A nanobody against a YolD-like protein

The starting design is a nanobody that sits side-on against a YolD-like family protein from Peribacillus asahii, possibly just one domain of it. Every structure and verdict here comes from computer prediction, and none has been checked by experiment.

Target sequence: MDGNKESSSVTDGVQTVNRKQQRFSNEEMIELLLRLSKYARQPVCKFTIEGQILVGRLVHKQQSTLFIKHRFGKKAIPYKMEKLQAIDILHL

Starting binder: EVQLQESGGGLVQAGGSLRLSCAASGSISSISMMGWYRQAPGKQREVVAVINRRGNTIYVDSVKGRFTISRDNAKNTVYLQMNSLKPEDTAVYYCNVDDKDKNKPVEWGKGTLVTVSS

Folding the sequences together gives this model.
Amino acid sequence: MDGNKESSSVTDGVQTVNRKQQRFSNEEMIELLLRLSKYARQPVCKFTIEGQILVGRLVHKQQSTLFIKHRFGKKAIPYKMEKLQAIDILHL
Amino acid sequence: EVQLQESGGGLVQAGGSLRLSCAASGSISSISMMGWYRQAPGKQREVVAVINRRGNTIYVDSVKGRFTISRDNAKNTVYLQMNSLKPEDTAVYYCNVDDKDKNKPVEWGKGTLVTVSS
């Protein structure tokens, strides 16, 4: 879509949200990160939880609780999976 | 129950290309994600690329623009096209898959060795 003329179709064209966003679900990302924690080098990720951004590594998961170690923190901190809004891998 | 067979590795000069393949067989219900990983001597295994059922991909930064992951769902096979190879790409390459209806990881195959000489 997006061959629009900026002057005439822009107002309704706003609904043509950028479709280049990553399409991995949070569940798929958690599965990948948990496999990496067991079998490979863990990546650093940006987690968006309840509107807050934290940067760290997913250490493990118990039921619906994610344990995330902040990049400069010493301990993994528990977070509820239901509060997770987004995960972005920063460096692989 | 799921078996993985990697192939396509070999010795290649820097700047060359290789295409890796990995077929998954056995008791497979539905594969959600497929991926390529690599392990160089003395280093931890690292993810190289992953691809979901819809074809969306994630690559490690060091291979972006040089490697392409793809999958053939009818054959339960994942591919890695590797172009512009560098000596630092030397490693044993492994695939793995996620079976959507199972909580346990699929066991790793033997891998396929890629050696890039300068």
């Amino acid at each position: 879509m997006d061959g629009n003329k900026e002057s005439s179709s822009v107002t309704d064209g706003v609904q043509t949200v950028n479709r280049k966003q990553q399409r991995f679900s949070n569940e798929e990302m958690i599965e990948l990160l948990l496999r990496l924690s067991k079998y490979a080098r863990q990546p650093v990720c940006k987690f968006t939880i309840e509107g807050q951004i934290l940067v760290g590594r997913l250490v493990h998961k118990q039921q619906s609780t994610l344990f995330i170690k902040h990049r400069f923190g010493k301990k993994a901190i528990p977070y509820k999976m239901e509060k997770l809004q987004a995960i972005d891998i920063l460096h692989l | 129950e799921v078996q993985l067979q990697e192939s396509g590795g070999g010795l290649v000069q820097a700047g060359g290309s290789l295409r890796l393949s990995c077929a998954a067989s056995g008791s497979i219900s539905s594969i959600s994600m497929m991926g390529w990983y690599r392990q160089a001597p003395g280093k931890q295994r690292e993810v190289v690329a992953v691809i979901n059922r819809r074809g969306n991909t994630i690559y490690v930064d060091s291979v972006k623009g040089r490697f392409t992951i793809s999958r053939d769902n009818a054959k339960n096979t994942v591919y890695l096209q590797m172009n512009s190879l560098k000596p630092e790409d030397t490693a044993v390459y492994y695939c793995n898959v996620d079976d959507k209806d199972k909580n346990k990881p699929v066991e790793w195959g033997k891998g396929t060795l890629v050696t890039v000489s300068s």

Numbering runs sequentially along each chain, without an antibody scheme, and substitutions are always in the binder. Its M33 in CDR1 and V50, N52, N56 and I58 in CDR2 surround the target's loop residue F24. Framework residues reach the target's L36, Y39, R41 and H91, while D98 in CDR3 pairs with the target's helical R35.

1. Will N52S + D98Y let the binder engage the target more strongly? No, the prediction is far weaker. Binder N52 lies against target F24, and binder D98 forms a salt bridge with target R35, despite the like charge of target E31 nearby. Serine offers less surface and tyrosine removes the charge, but the variant has no reliable pose to show which matters. The starting design stays.

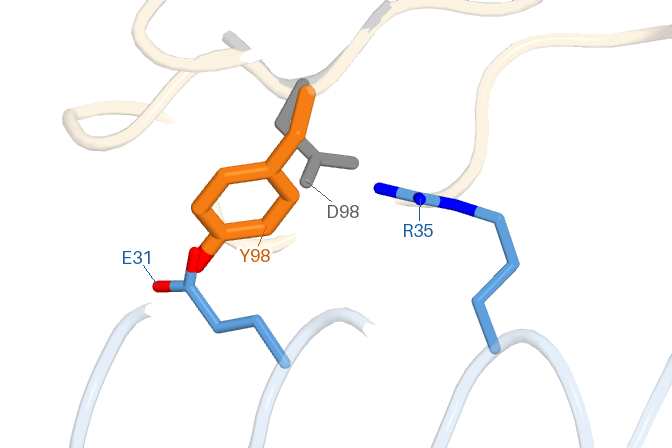
D98Y overlaid on the earlier pose near target E31 and R35, with the old side chain gray, the new one orange and target residues blue. Here and below, any dashes link polar atoms that lie close in one sampled model; only those that persist from model to model count as bonds in the text.

2. What does N56F + I58W do to the predicted strength of the complex? It weakens it greatly, and no convincing pose emerges. In CDR2, N56 rests on target R23 and F24, and I58 on target F24, M29 and I89. That surface is largely hydrophobic, but two added aromatic side chains may be more than it can hold.

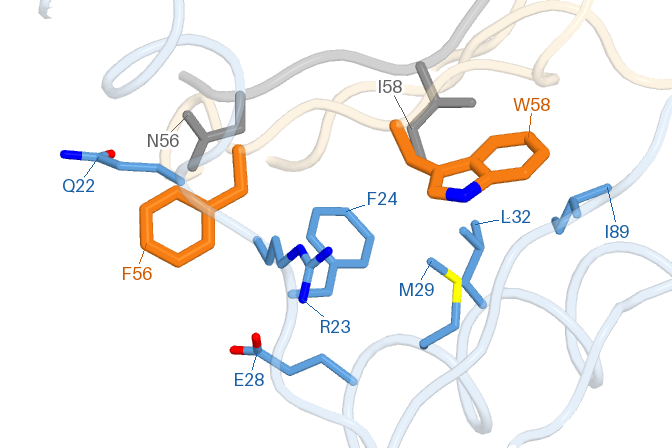
N56F + I58W beside target R23, F24, M29 and I89.

3. After Y59N + D98N, does predicted binding go down? No, it stays level, and the starting design is kept. Binder Y59 in CDR2 only grazes target L92, and asparagine makes no lasting contact. In a shifted pose, binder N98 hydrogen-bonds to target E31 and R35. Giving up a salt bridge may be offset by relieving the repulsion from E31.

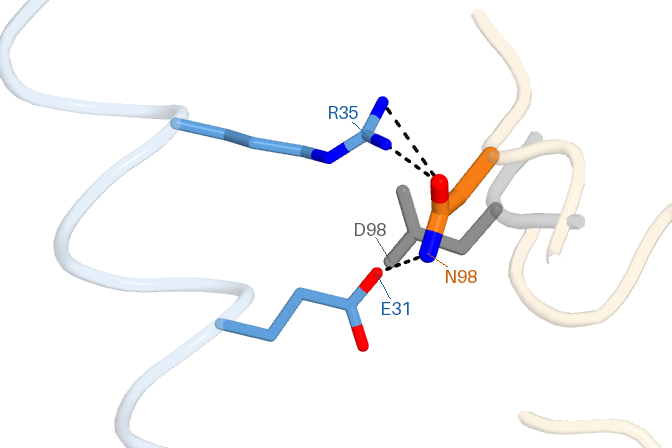
D98N with target E31 and R35.

4. Suppose I58N + P105L are swapped in: is that a predicted upgrade? No, more of a wash, so neither is kept. Binder N58 still meets target F24 and M29 but loses I89, and L105 in CDR3 only brushes target K38, where proline lay against Y39. Perhaps in compensation, binder V47 picks up target I89 and binder T57 forms a backbone hydrogen bond with target Q22.

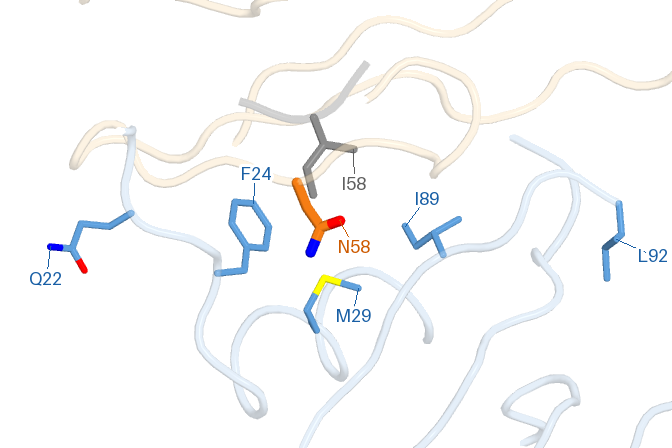
I58N near target F24, M29 and I89.

5. Is D98T + P105W expected to make the binder engage more strongly? No, less strongly. In CDR3, T98 hydrogen-bonds to target E31 and touches R35 without a salt bridge, while W105 spreads over target R35, K38 and Y39, where proline met only Y39. The wider contact does not explain the decline, and either substitution could be responsible.

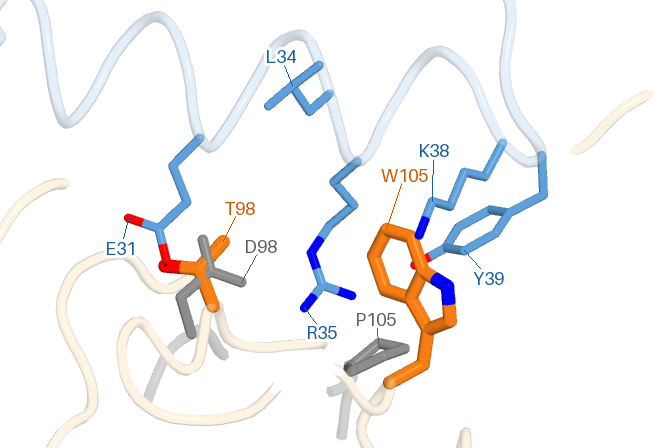
D98T + P105W with target E31, R35, K38 and Y39.

6. What does N52V + R54D do to the modelled strength of the complex? Nothing notable, so the starting design remains. In CDR2, V52 keeps asparagine's contact with target F24, while D54 loses arginine's salt bridge to target E28. The pose shifts, and binder S32 gains a hydrogen bond to target R35. The bridge appears dispensable, at least when the binder can resettle.

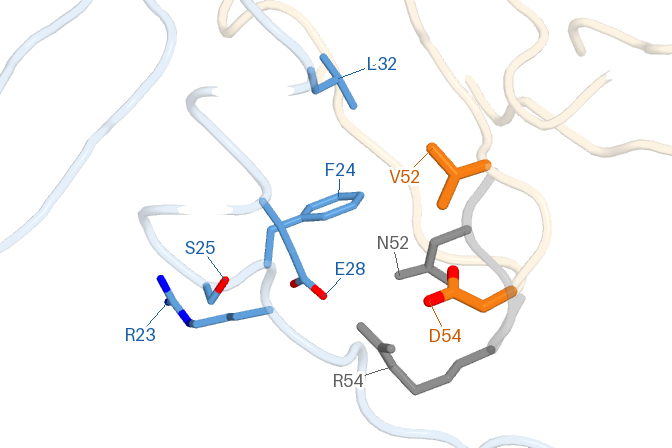
N52V + R54D near target F24 and E28.

7. With S29F + M33Q, does predicted binding fall? No, it rises sharply, and this becomes the best design so far. CDR1 position 29 has no stable target contact before or after, and binder Q33 keeps methionine's contact with target F24 but drops L32. The gains lie elsewhere: binder V47 meets target I89, binder N56 hydrogen-bonds to target E28, and binder T57 pairs backbones with target Q22. The substitutions may help the binder seat itself, though neither can be credited alone.

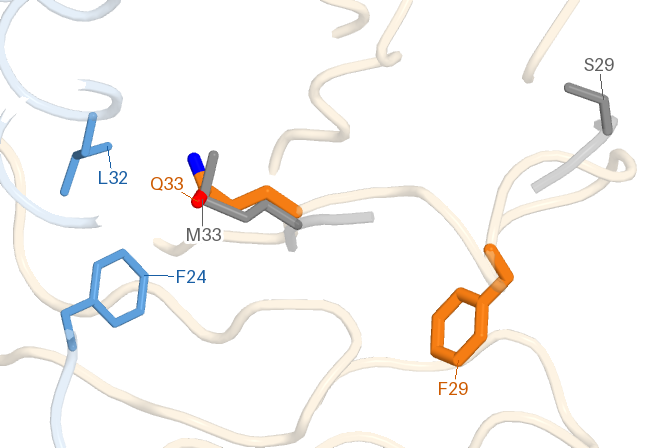
S29F + M33Q, with target F24 and L32.

8. Would swapping in N52P + T57A be an upgrade for predicted binding? No, a severe downgrade, with no dependable pose. In the best design so far, CDR2's N52 touches target F24 and hydrogen-bonds to E28, while T57 rests on target Q21 and pairs with the backbone of Q22 and F24. Proline cannot donate a hydrogen bond and alanine lacks threonine's preference for an extended backbone, so either might unsettle CDR2.

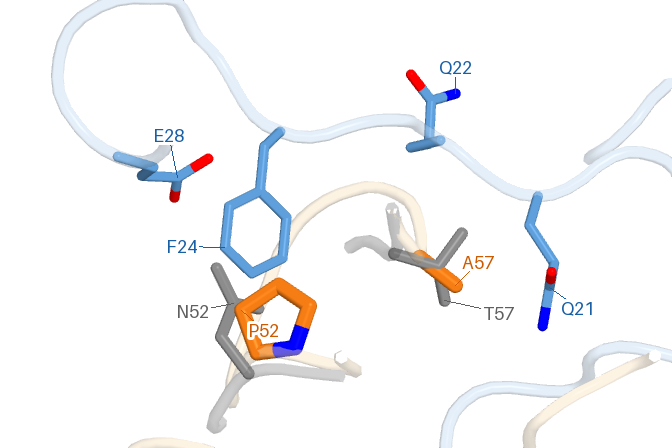
N52P + T57A overlaid on the earlier pose near target Q21, Q22, F24 and E28.

9. Will G55E + I58W give stronger engagement in the model? No, far weaker. Binder E55, like the CDR2 glycine it replaces, only skims the loop around target Q22. Binder W58 adds target L32 to isoleucine's contacts, but the pose moves and the framework loses its salt bridge to target R41 and contacts with L36 and I89. The large ring may lever the binder away, though losing glycine's flexibility could also matter.

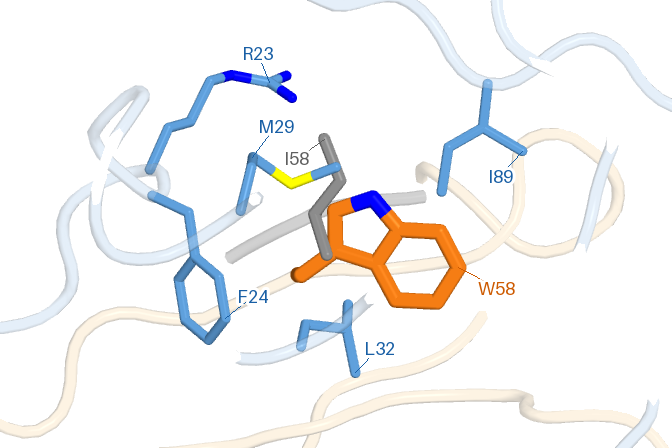
I58W among target F24, M29, L32 and I89.

10. What does V50Y + I58F do to the complex's predicted strength? It weakens it markedly. In CDR2, Y50 meets target F24 and L32 as valine did, and F58 adds L32 to isoleucine's partners. However, binder R45 and E46 lose their backbone hydrogen bond and salt bridge to target R41, and binder D61 nears the like-charged target D88. Despite new CDR3 contacts, the extra bulk again seems to cost the framework its grip.

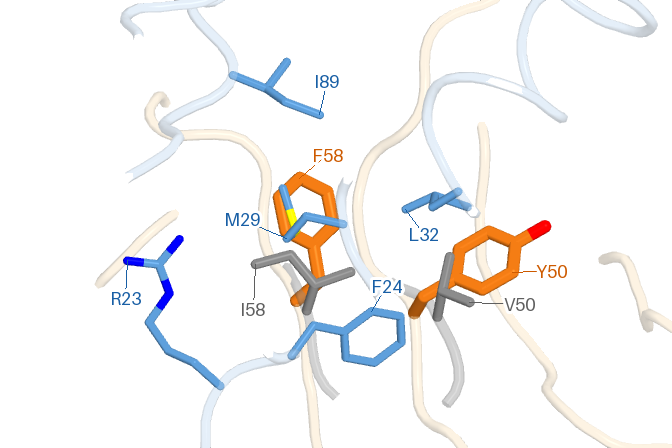
V50Y + I58F against target F24, M29, L32 and I89.

11. After I58V + D98Y, does computed binding drop? No, it goes up, and both substitutions join the best design so far. Binder V58 keeps target F24, M29 and I89 with one carbon fewer, possibly an easier fit. Binder Y98 gives up the salt bridge to target R35 and only brushes Y39, which binder P105 now contacts. The credit cannot be divided, but tyrosine is acceptable here, which casts suspicion on N52S in round 1.

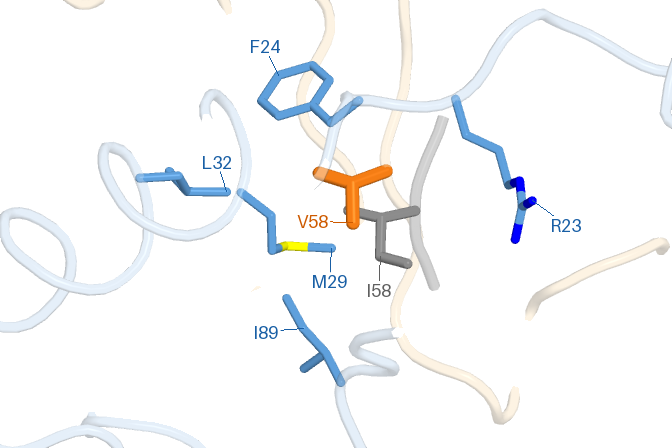
I58V with target F24, M29 and I89.

12. Suppose N52Y + V58R go in: does the model see an upgrade? No, a steep downgrade, without a credible pose. Tyrosine replaces the binder asparagine that touches target F24 and hydrogen-bonds to E28. Arginine puts a long, charged side chain where valine meets target F24, M29 and I89. Crowding and a buried charge are both plausible causes.

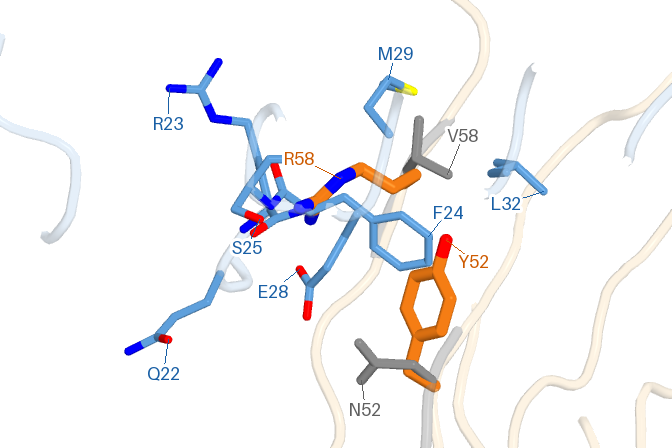
N52Y + V58R overlaid on the earlier pose near target F24, E28 and M29.

13. Is T57D + V58I predicted to strengthen engagement? No, it becomes much weaker. Binder D57 loses threonine's backbone pairing with target Q22 and F24, and binder Y59 and I69 lose their hydrogen bonds to target Q21. Binder I58 touches target L32 instead of I89. Since isoleucine served well in round 7, aspartate, which is poorly suited to strands, is the likelier cause.

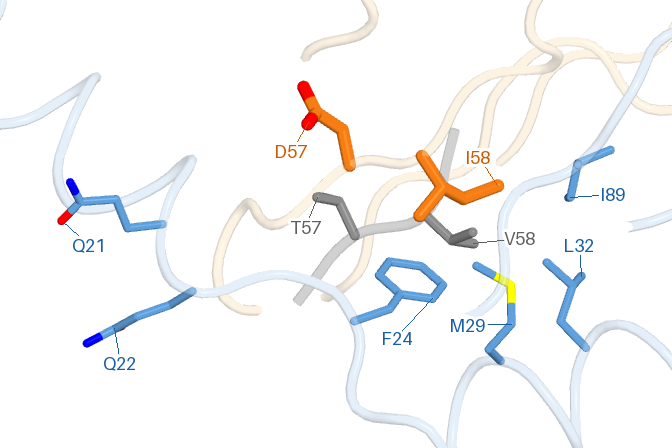
T57D + V58I near target Q21, Q22, F24 and L32.

14. What does N56S + Y98L do to the expected strength of the complex? Very little, and the round 11 design stays. Binder S56 keeps asparagine's contacts with target Q22 and F24, so a small polar residue seems sufficient. Binder L98 lies against target R35 and Y39, where tyrosine only grazed Y39, with no net benefit from the pair.

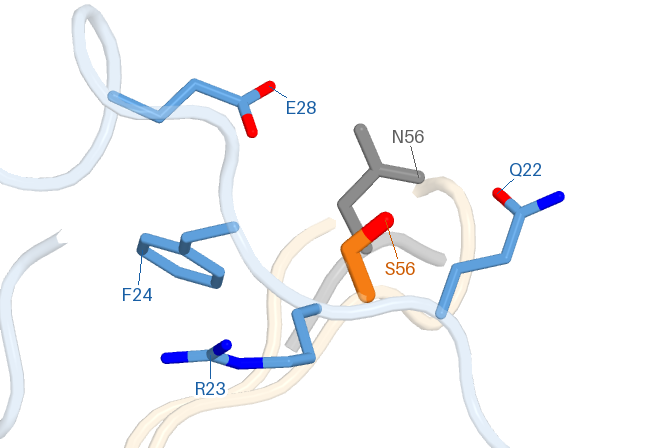
N56S beside target Q22 and F24.

15. Following Y59L + N103E, does predicted binding go down? Yes, a long way. Binder L59 loses tyrosine's hydrogen bond to target Q21, and E103 in CDR3 loses a backbone-mediated one to target K38. The pose shifts, parting binder E46 from target R41 and H91. Replacing Y59 was tolerated in round 3, when it had no bond to Q21, so its value may depend on the pose, or N103E may be the cause.

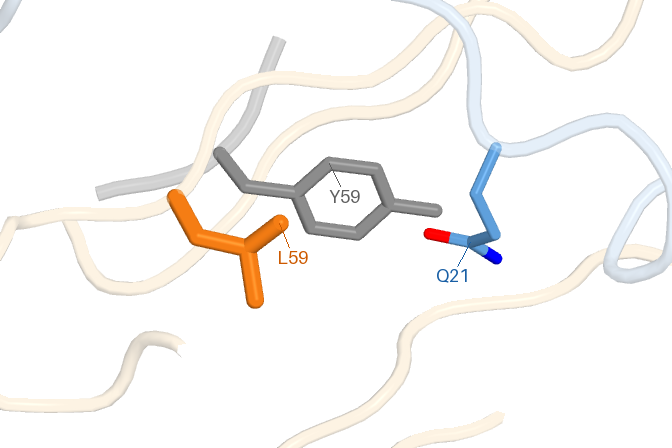
Y59L near target Q21.

16. Would T57I + N96G be a predicted upgrade? No, a large downgrade. Binder I57 loses the backbone pairing with target Q22 and F24, and G96 in CDR3 loses asparagine's contact with target Y39. As the pose shifts, hydrogen bonds to target Q21 and the salt bridge to R41 disappear. Isoleucine is branched like threonine, so threonine's hydroxyl or smaller size may matter, though the glycine could contribute too.

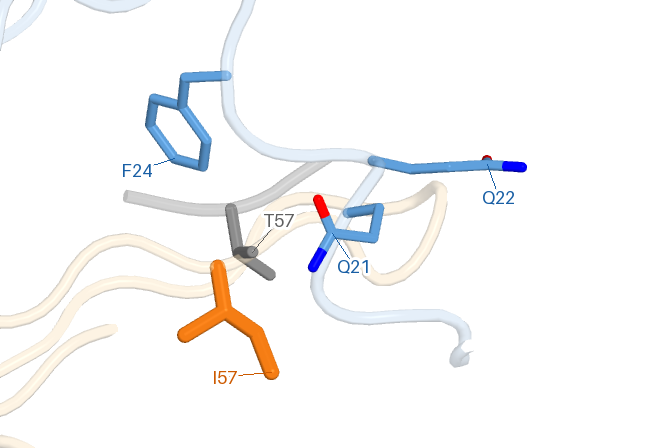
T57I with target Q21, Q22 and F24.

The best design overall comes from round 11 and carries S29F + M33Q + I58V + D98Y. Its interface is modelled with confidence, and its predicted binding is far better than the start's.

Final binder: EVQLQESGGGLVQAGGSLRLSCAASGSIFSISQMGWYRQAPGKQREVVAVINRRGNTVYVDSVKGRFTISRDNAKNTVYLQMNSLKPEDTAVYYCNVYDKDKNKPVEWGKGTLVTVSS

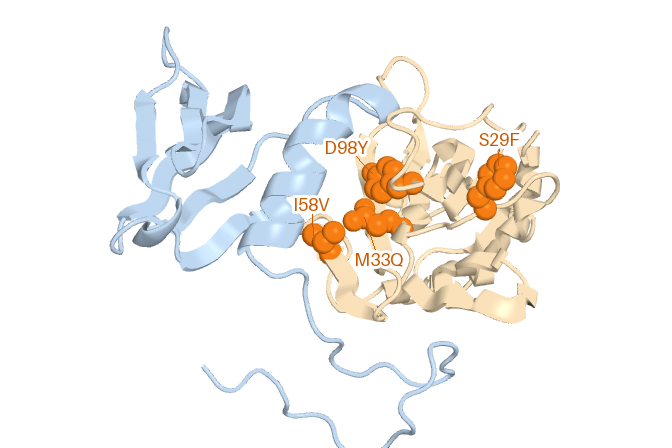
The final complex, with the target pale blue, the binder pale orange and side chains that differ from the start as orange spheres.

The predictions favor a binder that surrounds target F24 and its hydrophobic neighbors M29, L32 and I89 with modest side chains: glutamine at 33, valine at 50 and 58, asparagine or perhaps valine at 52, and asparagine or serine at 56. They also favor T57 for backbone pairing with target Q22 and F24, and Y59 for a hydrogen bond to target Q21. In the framework, binder R45 and E46 hold target R41 through a backbone hydrogen bond and a salt bridge, while binder Y37 and W108 join N96 and P105 around target Y39. Position 98 accepts varied side chains and need not pair with target R35.

The substitutions to avoid, though all were tested in pairs, are aromatics or arginine at binder position 58, serine, proline or tyrosine at 52, and replacements of T57. Extra contact near target F24 is a poor trade in these predictions when it comes with losing hold of target R41.